Scientist: The target is a protein tyrosine phosphatase: MTFQAPYKVLCVCLGNICRSPTAEVVLQHACQQRGLNVWVDSAGTSNYHPNKAPDIRSQQHAKQRGYDISSLRARQIQLADFANFDLILAMDLDNLKDLQKLQQQAQQQYAHHLKADVALMSAHDPAYCGQAVPDPYYGAAQDFERVLDQCESSSAAWAAVLAQDLQSNAVK

The starting minibinder is: SRREFVRALRFLRRLLRRSGGNPEFRDELAEAVKEVFRALGFDVELTDEELDFAIRWFRKAFARGASDDEIERQLRLFVKN

Predicted starting complex, target first:
């Protein structure tokens, strides 16, 4: 028997307190529902909230749908994450631009070990393809519900893509 | 056995709290992680990168209050043939 490390996904937004912690738990759940060996984590492009719990409104809205994000703690993405993760998912287009710049820096330091693909959270979602998950921080309750709607939809799409990819690799 | 698995998880949880990220505990953490898998019937060898992942995974699982059954189900995915 050999250790089989999971496929690793990192969800990234600006602060790592509203969107990416929600995406982490929703995507992890979608992958678990399919029995996939996938591990999901989250980070922020900024260092605004080091080691802070998610925004209480994000926690409350997620809990109403059966997701618990309360134990998660915010962190800034590091260049090493591009070597350690297989997929990095941007919540919006500004996050995507920041990740692409960081990926270029990581390529210089980790060229032989760099493995992460960078994509938008909605990239494979027929309902939201190309759309950002809007930042709810200055919004109302409906903005937090919108985050959950988009995370659930796009997570189901990613889990389907990953199920096909991981099953093809496992059939050998 | 089930009792050995629960005991190994409890030991690892205590060790993770005590270690606080201190690298002096790395060998003890490696053995504690291996003992969890051994209690499930698996002898695993972990690279340094795999051990780093396992430590982070267990810290998050314990922080969210994951049940022993949830932990077992996920760990079995890490040792497929």
């Amino acid at each position: 028997m050999t250790f089989q490390a999971p496929y690793k996904v990192l969800c990234v937004c600006l602060g790592n307190i509203c969107r990416s912690p929600t995406a982490e738990v929703v995507l992890q759940h979608a992958c678990q529902q399919r029995g996939l060996n996938v591990w999901v984590d989250s980070a922020g492009t900024s260092n605004y909230h080091p080691n802070k719990a998610p925004d209480i409104r994000s926690q409350q809205h997620a809990k109403q749908r059966g997701y618990d994000i309360s134990s998660l703690r915010a962190r800034q993405i590091q260049l090493a994450d591009f070597a350690n993760f297989d997929l990095i998912l941007a919540m919006d287009l500004d996050n995507l631009k920041d990740l692409q710049k960081l990926q270029q820096q990581a390529q210089q330091q980790y060229a032989h070990h760099l493995k992460a693909d960078v994509a938008l959270m909605s990239a494979h979602d027929p309902a939201y393809c190309g759309q950002a998950v809007p930042d709810p921080y200055y919004g109302a309750a409906q903005d937090f519900e919108r985050v959950l709607d988009q995370c659930e939809s796009s997570s189901a799409a990613w889990a389907a893509v990953l199920a096909q990819d991981l099953q093809s690799n496992a059939v050998k | 056995s089930r009792r050995e698995f629960v005991r190994a998880l409890r030991f690892l949880r205590r060790l993770l709290r005590r270690s606080g990220g201190n690298p002096e505990f790395r060998d003890e953490l490696a053995e504690a992680v291996k003992e969890v898998f051994r209690a499930l019937g698996f002898d695993v060898e972990l690279t340094d990168e795999e051990l780093d992942f396992a430590i982070r995974w267990f810290r998050k699982a314990f922080a969210r209050g994951a049940s022993d059954d949830e932990i077992e189900r996920q760990l079995r995915l890490f040792v497929k043939n």

Colleague: All structures and binding effects here are computed, not measured, and may be mistaken.

Scientist: In the binder's third helix, E50 rests against the target's F3. True or false: with E50Q, the binder is predicted to bind less well than the starting design.

Colleague: True, it is expected to bind less well, so the starting sequence stays as the working design. Q50 still meets the target's F3, but the binder's N81 loses contact with the target's M1. The negative charge may be useful, though the local contacts don't show why.

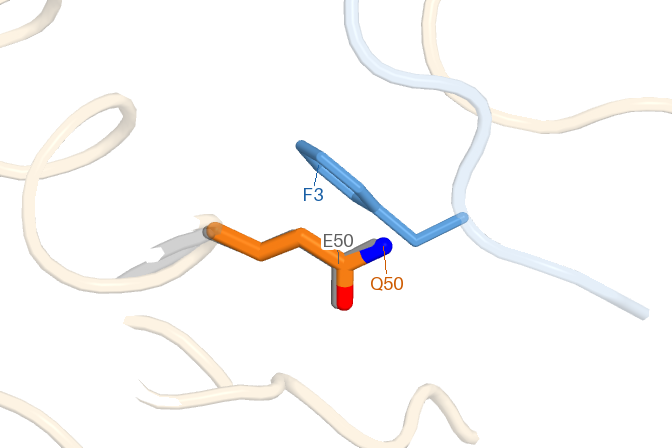
E50Q beside the target's F3, with the old side chain in gray, the new one in orange and the target in blue. In every panel, a dashed line is a polar contact in that particular model; some don't hold up in repeat predictions, and the text doesn't count them.

Scientist: F42, in a binder loop, lies against the target's M1. Relative to the working design, is the F42I mutant predicted to be a tighter or a looser binder?

Colleague: Looser in the model, so F42 stays. I42 still touches the target's M1, and the binder's V44 gains contact with its F3. However, the binder's F78 and N81 part from the target's N37 and M1, respectively. The smaller, branched side chain may shift how the surrounding residues sit.

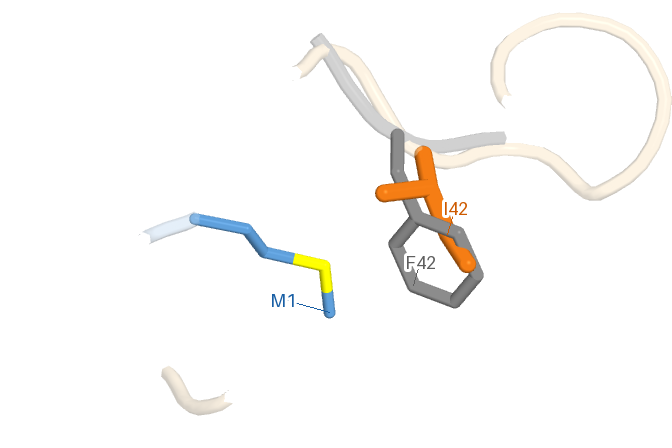
F42I next to the target's M1.

Scientist: W57, in the binder's third helix, leans on the target's W39. Evaluate the effect of W57L on predicted affinity.

Colleague: Predicted affinity decreases sharply, and W57 is kept. The mutant cannot be placed on the target with any confidence. Leucine is hydrophobic too, but probably cannot replace the broad aromatic surface that tryptophan offers the target's W39.

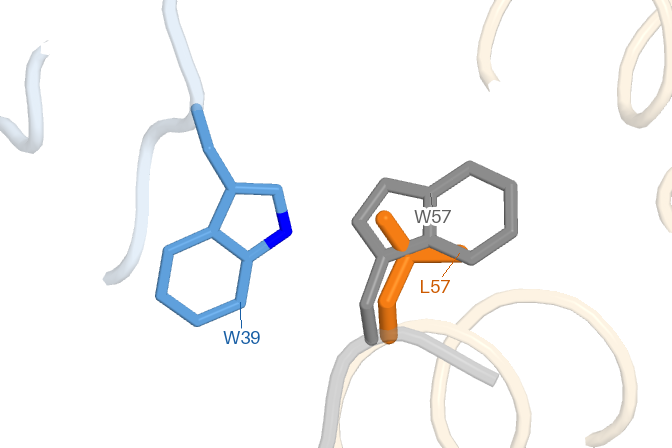
W57L with the target's W39.

Scientist: L77, in the binder's fourth helix, touches the target's N37 and hydrogen-bonds to it through the backbone. Could you say whether, after L77E, the binder is expected to attach better?

Colleague: No, it is predicted to attach about as before, and L77 stays. E77 has no stable partner on the target, and the binder's F78 also leaves N37. Meanwhile, salt bridges form from the binder's E49 to the target's K8 and K115, and from the binder's R56 to the target's D81. These gains may offset the losses.

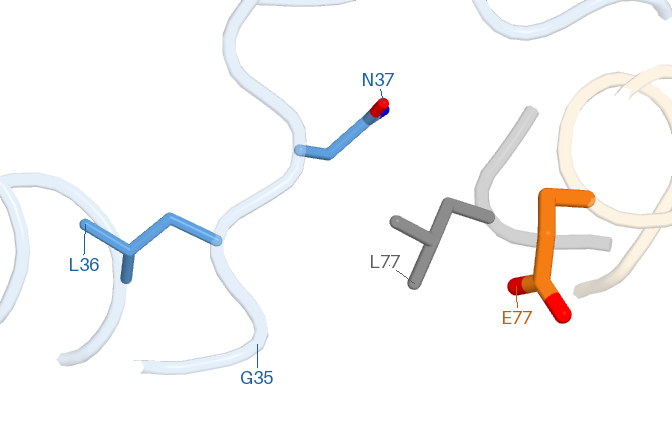
L77E near the target's G35, L36 and N37.

Scientist: K60, in the binder's third helix, forms salt bridges with the target's E24 and D41. Does K60Q weaken the modelled interaction?

Colleague: Yes, it greatly weakens the predicted interaction, so K60 remains. No reliable bound arrangement emerges. Glutamine can form hydrogen bonds but is neutral, which suggests that this acidic patch needs a positive partner.

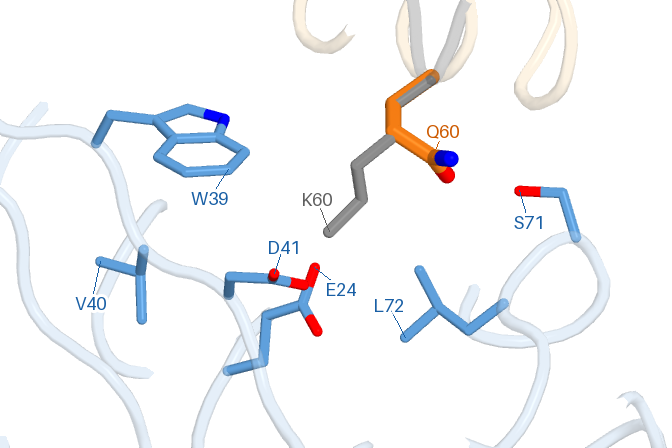
K60Q, overlaid on the working design's pose, with the target's E24, W39, V40 and D41.

Scientist: F53, also in the third helix, nestles among the target's F3, P6, K8 and W39. True or false: with F53W, predicted binding falls short of the working design's.

Colleague: False; it is predicted to bind about as well, and F53 is retained. W53 touches the same target residues. The site seems to accept a larger aromatic ring without rewarding it.

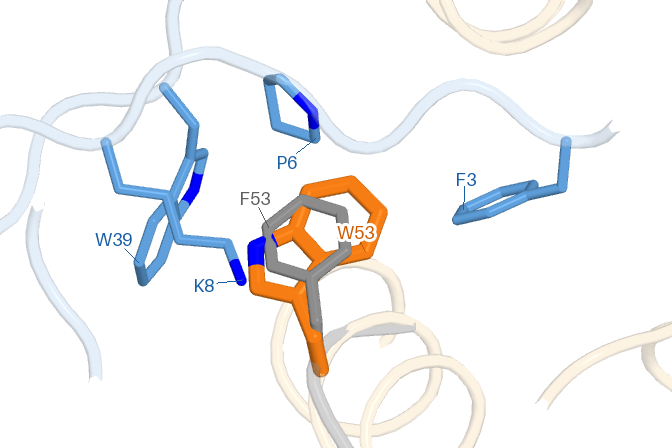
F53W among the target's F3, P6, K8 and W39.

Scientist: The binder's R56, on that same helix, contacts the target's W39 and pairs with its D41, but sits near its positively charged R75. Is R56E a tighter or a looser binder in the prediction?

Colleague: Looser, as modelled, so R56 stays. E56 only grazes W39 and the salt bridge is gone, although the binder's Q74 gains a hydrogen bond to the target's N37. Losing arginine's contacts and putting an acid near the target's D41 probably cost more than relieving the repulsion saves.

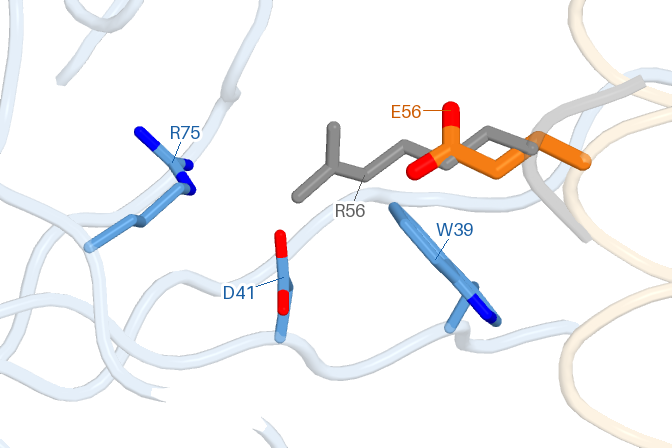
R56E with the target's W39, D41 and R75.

Scientist: A63, further along the binder's third helix, just brushes the target's S71. Evaluate what A63T does to computed affinity.

Colleague: Computed affinity decreases, and A63 is kept. T63 makes the same marginal contact, so the interface doesn't explain the drop. One possibility is that threonine, which branches close to the backbone, suits a helix less well than alanine.

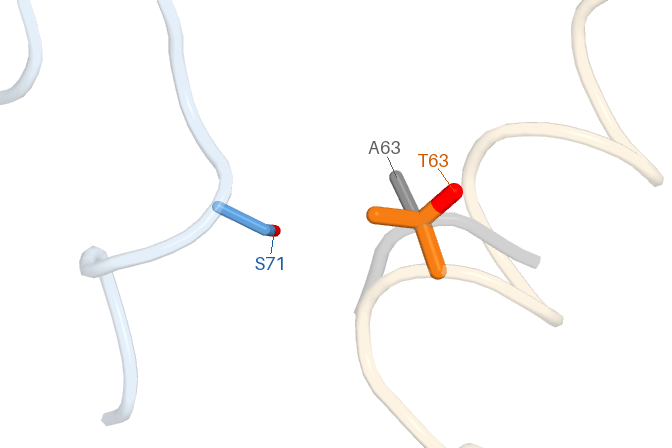
A63T beside the target's S71.

Scientist: F78, in the binder's fourth helix, lies against the target's F3, P6 and N37, and shares a backbone hydrogen bond with its Q4. Could you say whether F78S is predicted to attach better?

Colleague: No, it is expected to attach less well and is set aside. S78 keeps the F3 contact and the backbone bond but loses P6 and N37. Elsewhere, the binder's K60 meets the target's W39, and the binder's R64 forms a salt bridge with the target's E24 and touches its Q28. These apparently cannot repay the hydrophobic contact given up by a small, polar serine.

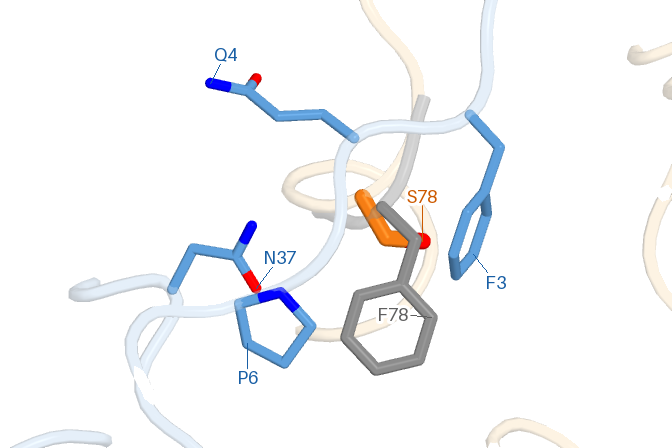
F78S with the target's F3, Q4, P6 and N37.

Scientist: K60S puts serine in place of the binder's lysine that pairs with the target's E24 and D41. Does it weaken the predicted interaction?

Colleague: Yes, the modelled interaction weakens severely, so lysine stays. Where this mutant would sit on the target is uncertain. Serine is short and, like glutamine, uncharged, so the missing salt bridges are again the likely cause.

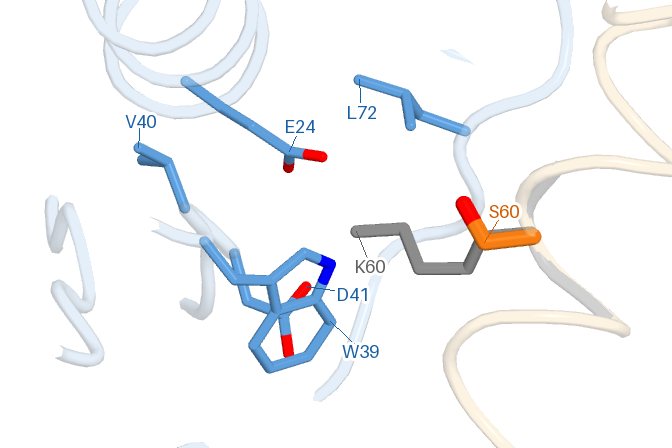
K60S, superimposed on the working design's pose, with the target's E24, W39, V40 and D41.

Scientist: K60M offers methionine to those same target acids. True or false: this mutant is expected to bind less well than the working design.

Colleague: True, it is predicted to bind far less well, and K60 is kept. Again there is no dependable model of the complex. Methionine roughly mimics lysine's long, flexible chain, so together with glutamine and serine it points to the positive charge as what matters.

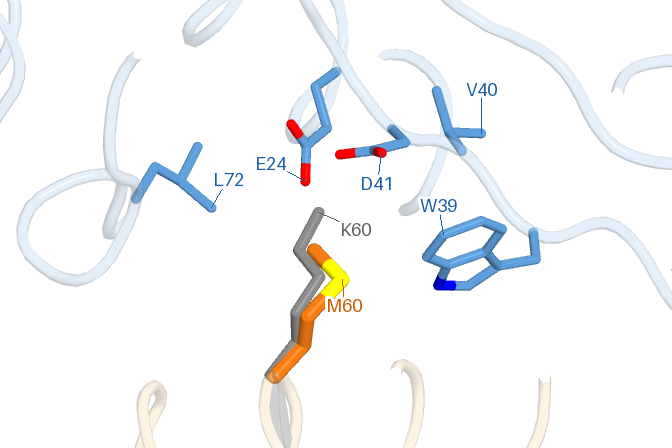
K60M, placed on the working design's pose, with the target's E24, W39, V40 and D41.

Scientist: F78M replaces the binder's ring that touches the target's F3, P6 and N37. Relative to the working design, is this mutant modelled as tighter or looser?

Colleague: Tighter, by prediction, and it becomes the working design. M78 gives up N37 but holds the target's F3 and P6, along with the backbone bond to Q4. The binder's K60 now touches the target's W39 and hydrogen-bonds to the backbone of its V40, while the binder's F53 leaves F3. Methionine reaches P6 where serine does not, and its flexibility may let the binder settle more favorably than a rigid ring allows.

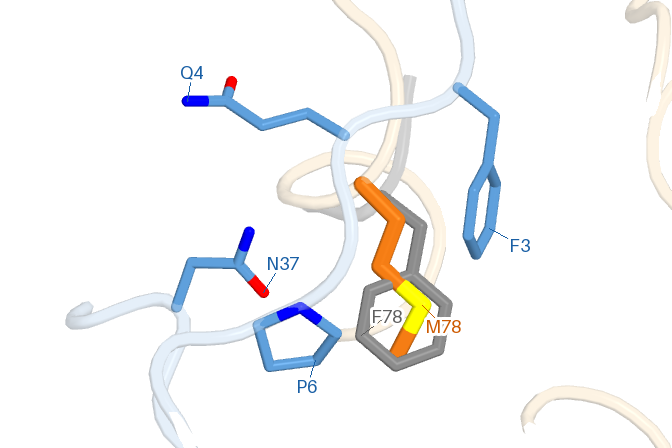
F78M with the target's F3, Q4, P6 and N37.

Scientist: So the binder's M78 now spans the target's F3 and P6. Evaluate the effect of M78A on expected affinity.

Colleague: Expected affinity decreases steeply, so M78 stays. A78 retains the F3 contact and the backbone bond to the target's Q4, but misses P6. Hydrogen bonds from the binder's K60 and L77 to the target's V40 and N37, respectively, also vanish. The binder's F53 regains the target's F3, and the binder's K60 and R64 press against the target's E24, apparently without compensating. As with serine, the side chain seems too short.

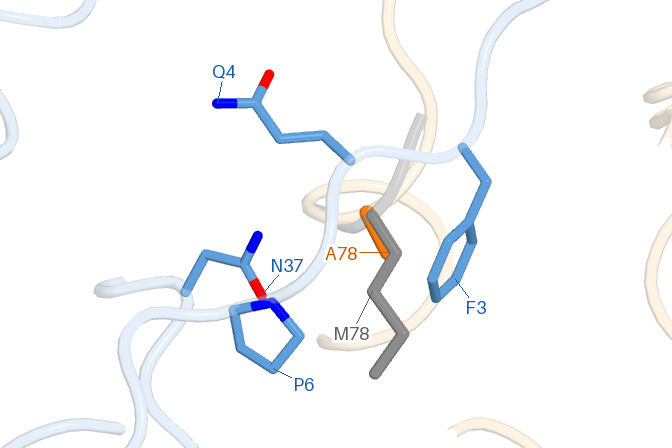
M78A with the target's F3, Q4, P6 and N37.

Scientist: A54, in the binder's third helix, makes no consistent contact with the target. Could you say whether, after A54L, the binder is predicted to attach better?

Colleague: Yes, it attaches better in the model, and A54L joins F78M in the working design. L54 reaches the target's F3. The binder's V44 now meets the target's M1 and T2, while the binder's F42 lets go of M1. Leucine suits a helix and probably fills space beside the F3 ring that alanine leaves empty.

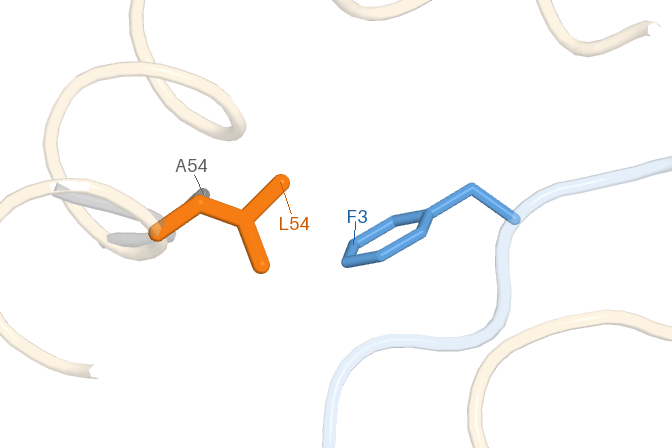
A54L beside the target's F3.

Scientist: L46, in a binder loop, also touches the target's F3. Does L46F weaken the computed interaction?

Colleague: No, the predicted interaction is essentially unaffected, and L46 stays. F46 keeps that contact. The binder's V44 gains the target's F3 as the binder's F37 loses it, and the binder's F42 returns to the target's M1. The extra bulk seems merely to redistribute contacts.

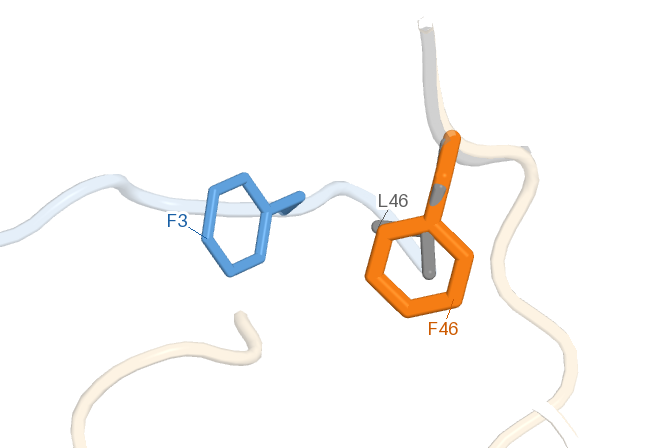
L46F next to the target's F3.

Scientist: Which design comes out best overall?

Colleague: A54L/F78M, which is predicted to bind far better than the starting design and has a confidently modelled interface. Its sequence is: SRREFVRALRFLRRLLRRSGGNPEFRDELAEAVKEVFRALGFDVELTDEELDFLIRWFRKAFARGASDDEIERQLRLMVKN

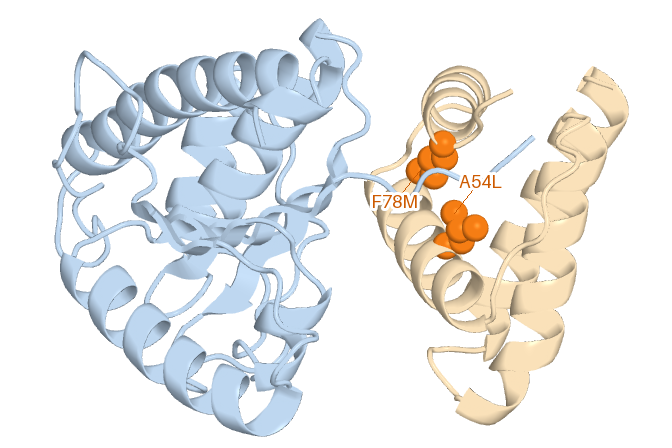
The whole final complex, with the target in pale blue, the binder in pale orange and the side chains changed by A54L/F78M as orange spheres.

Scientist: What does this target want from a binder?

Colleague: The predictions favor a hydrophobic cradle for the target's N-terminal loop. The binder's F37, L46, L54 and M78 gather around the target's F3, with E50 alongside. Binder position 54 benefits from leucine's reach, and position 78 needs a nonpolar side chain long enough to meet the target's P6, with methionine the best of those tried. Backbone hydrogen bonds from the binder's L77, M78 and K80 to the target's N37, Q4 and T2, respectively, complete this region.

Near the target's W39, the predictions favor aromatic rings: tryptophan at binder position 57, and phenylalanine or tryptophan at 53. They also favor positive charge facing the target's E24 and D41, above all the binder's K60, supported by R56 at D41.

They argue against neutralizing the binder's K60, swapping W57 for leucine, shortening position 78 to alanine or serine, or reversing the charge of R56. E50Q, F42I and A63T also lower predicted affinity, while added bulk at 46 or 53 brings no clear gain.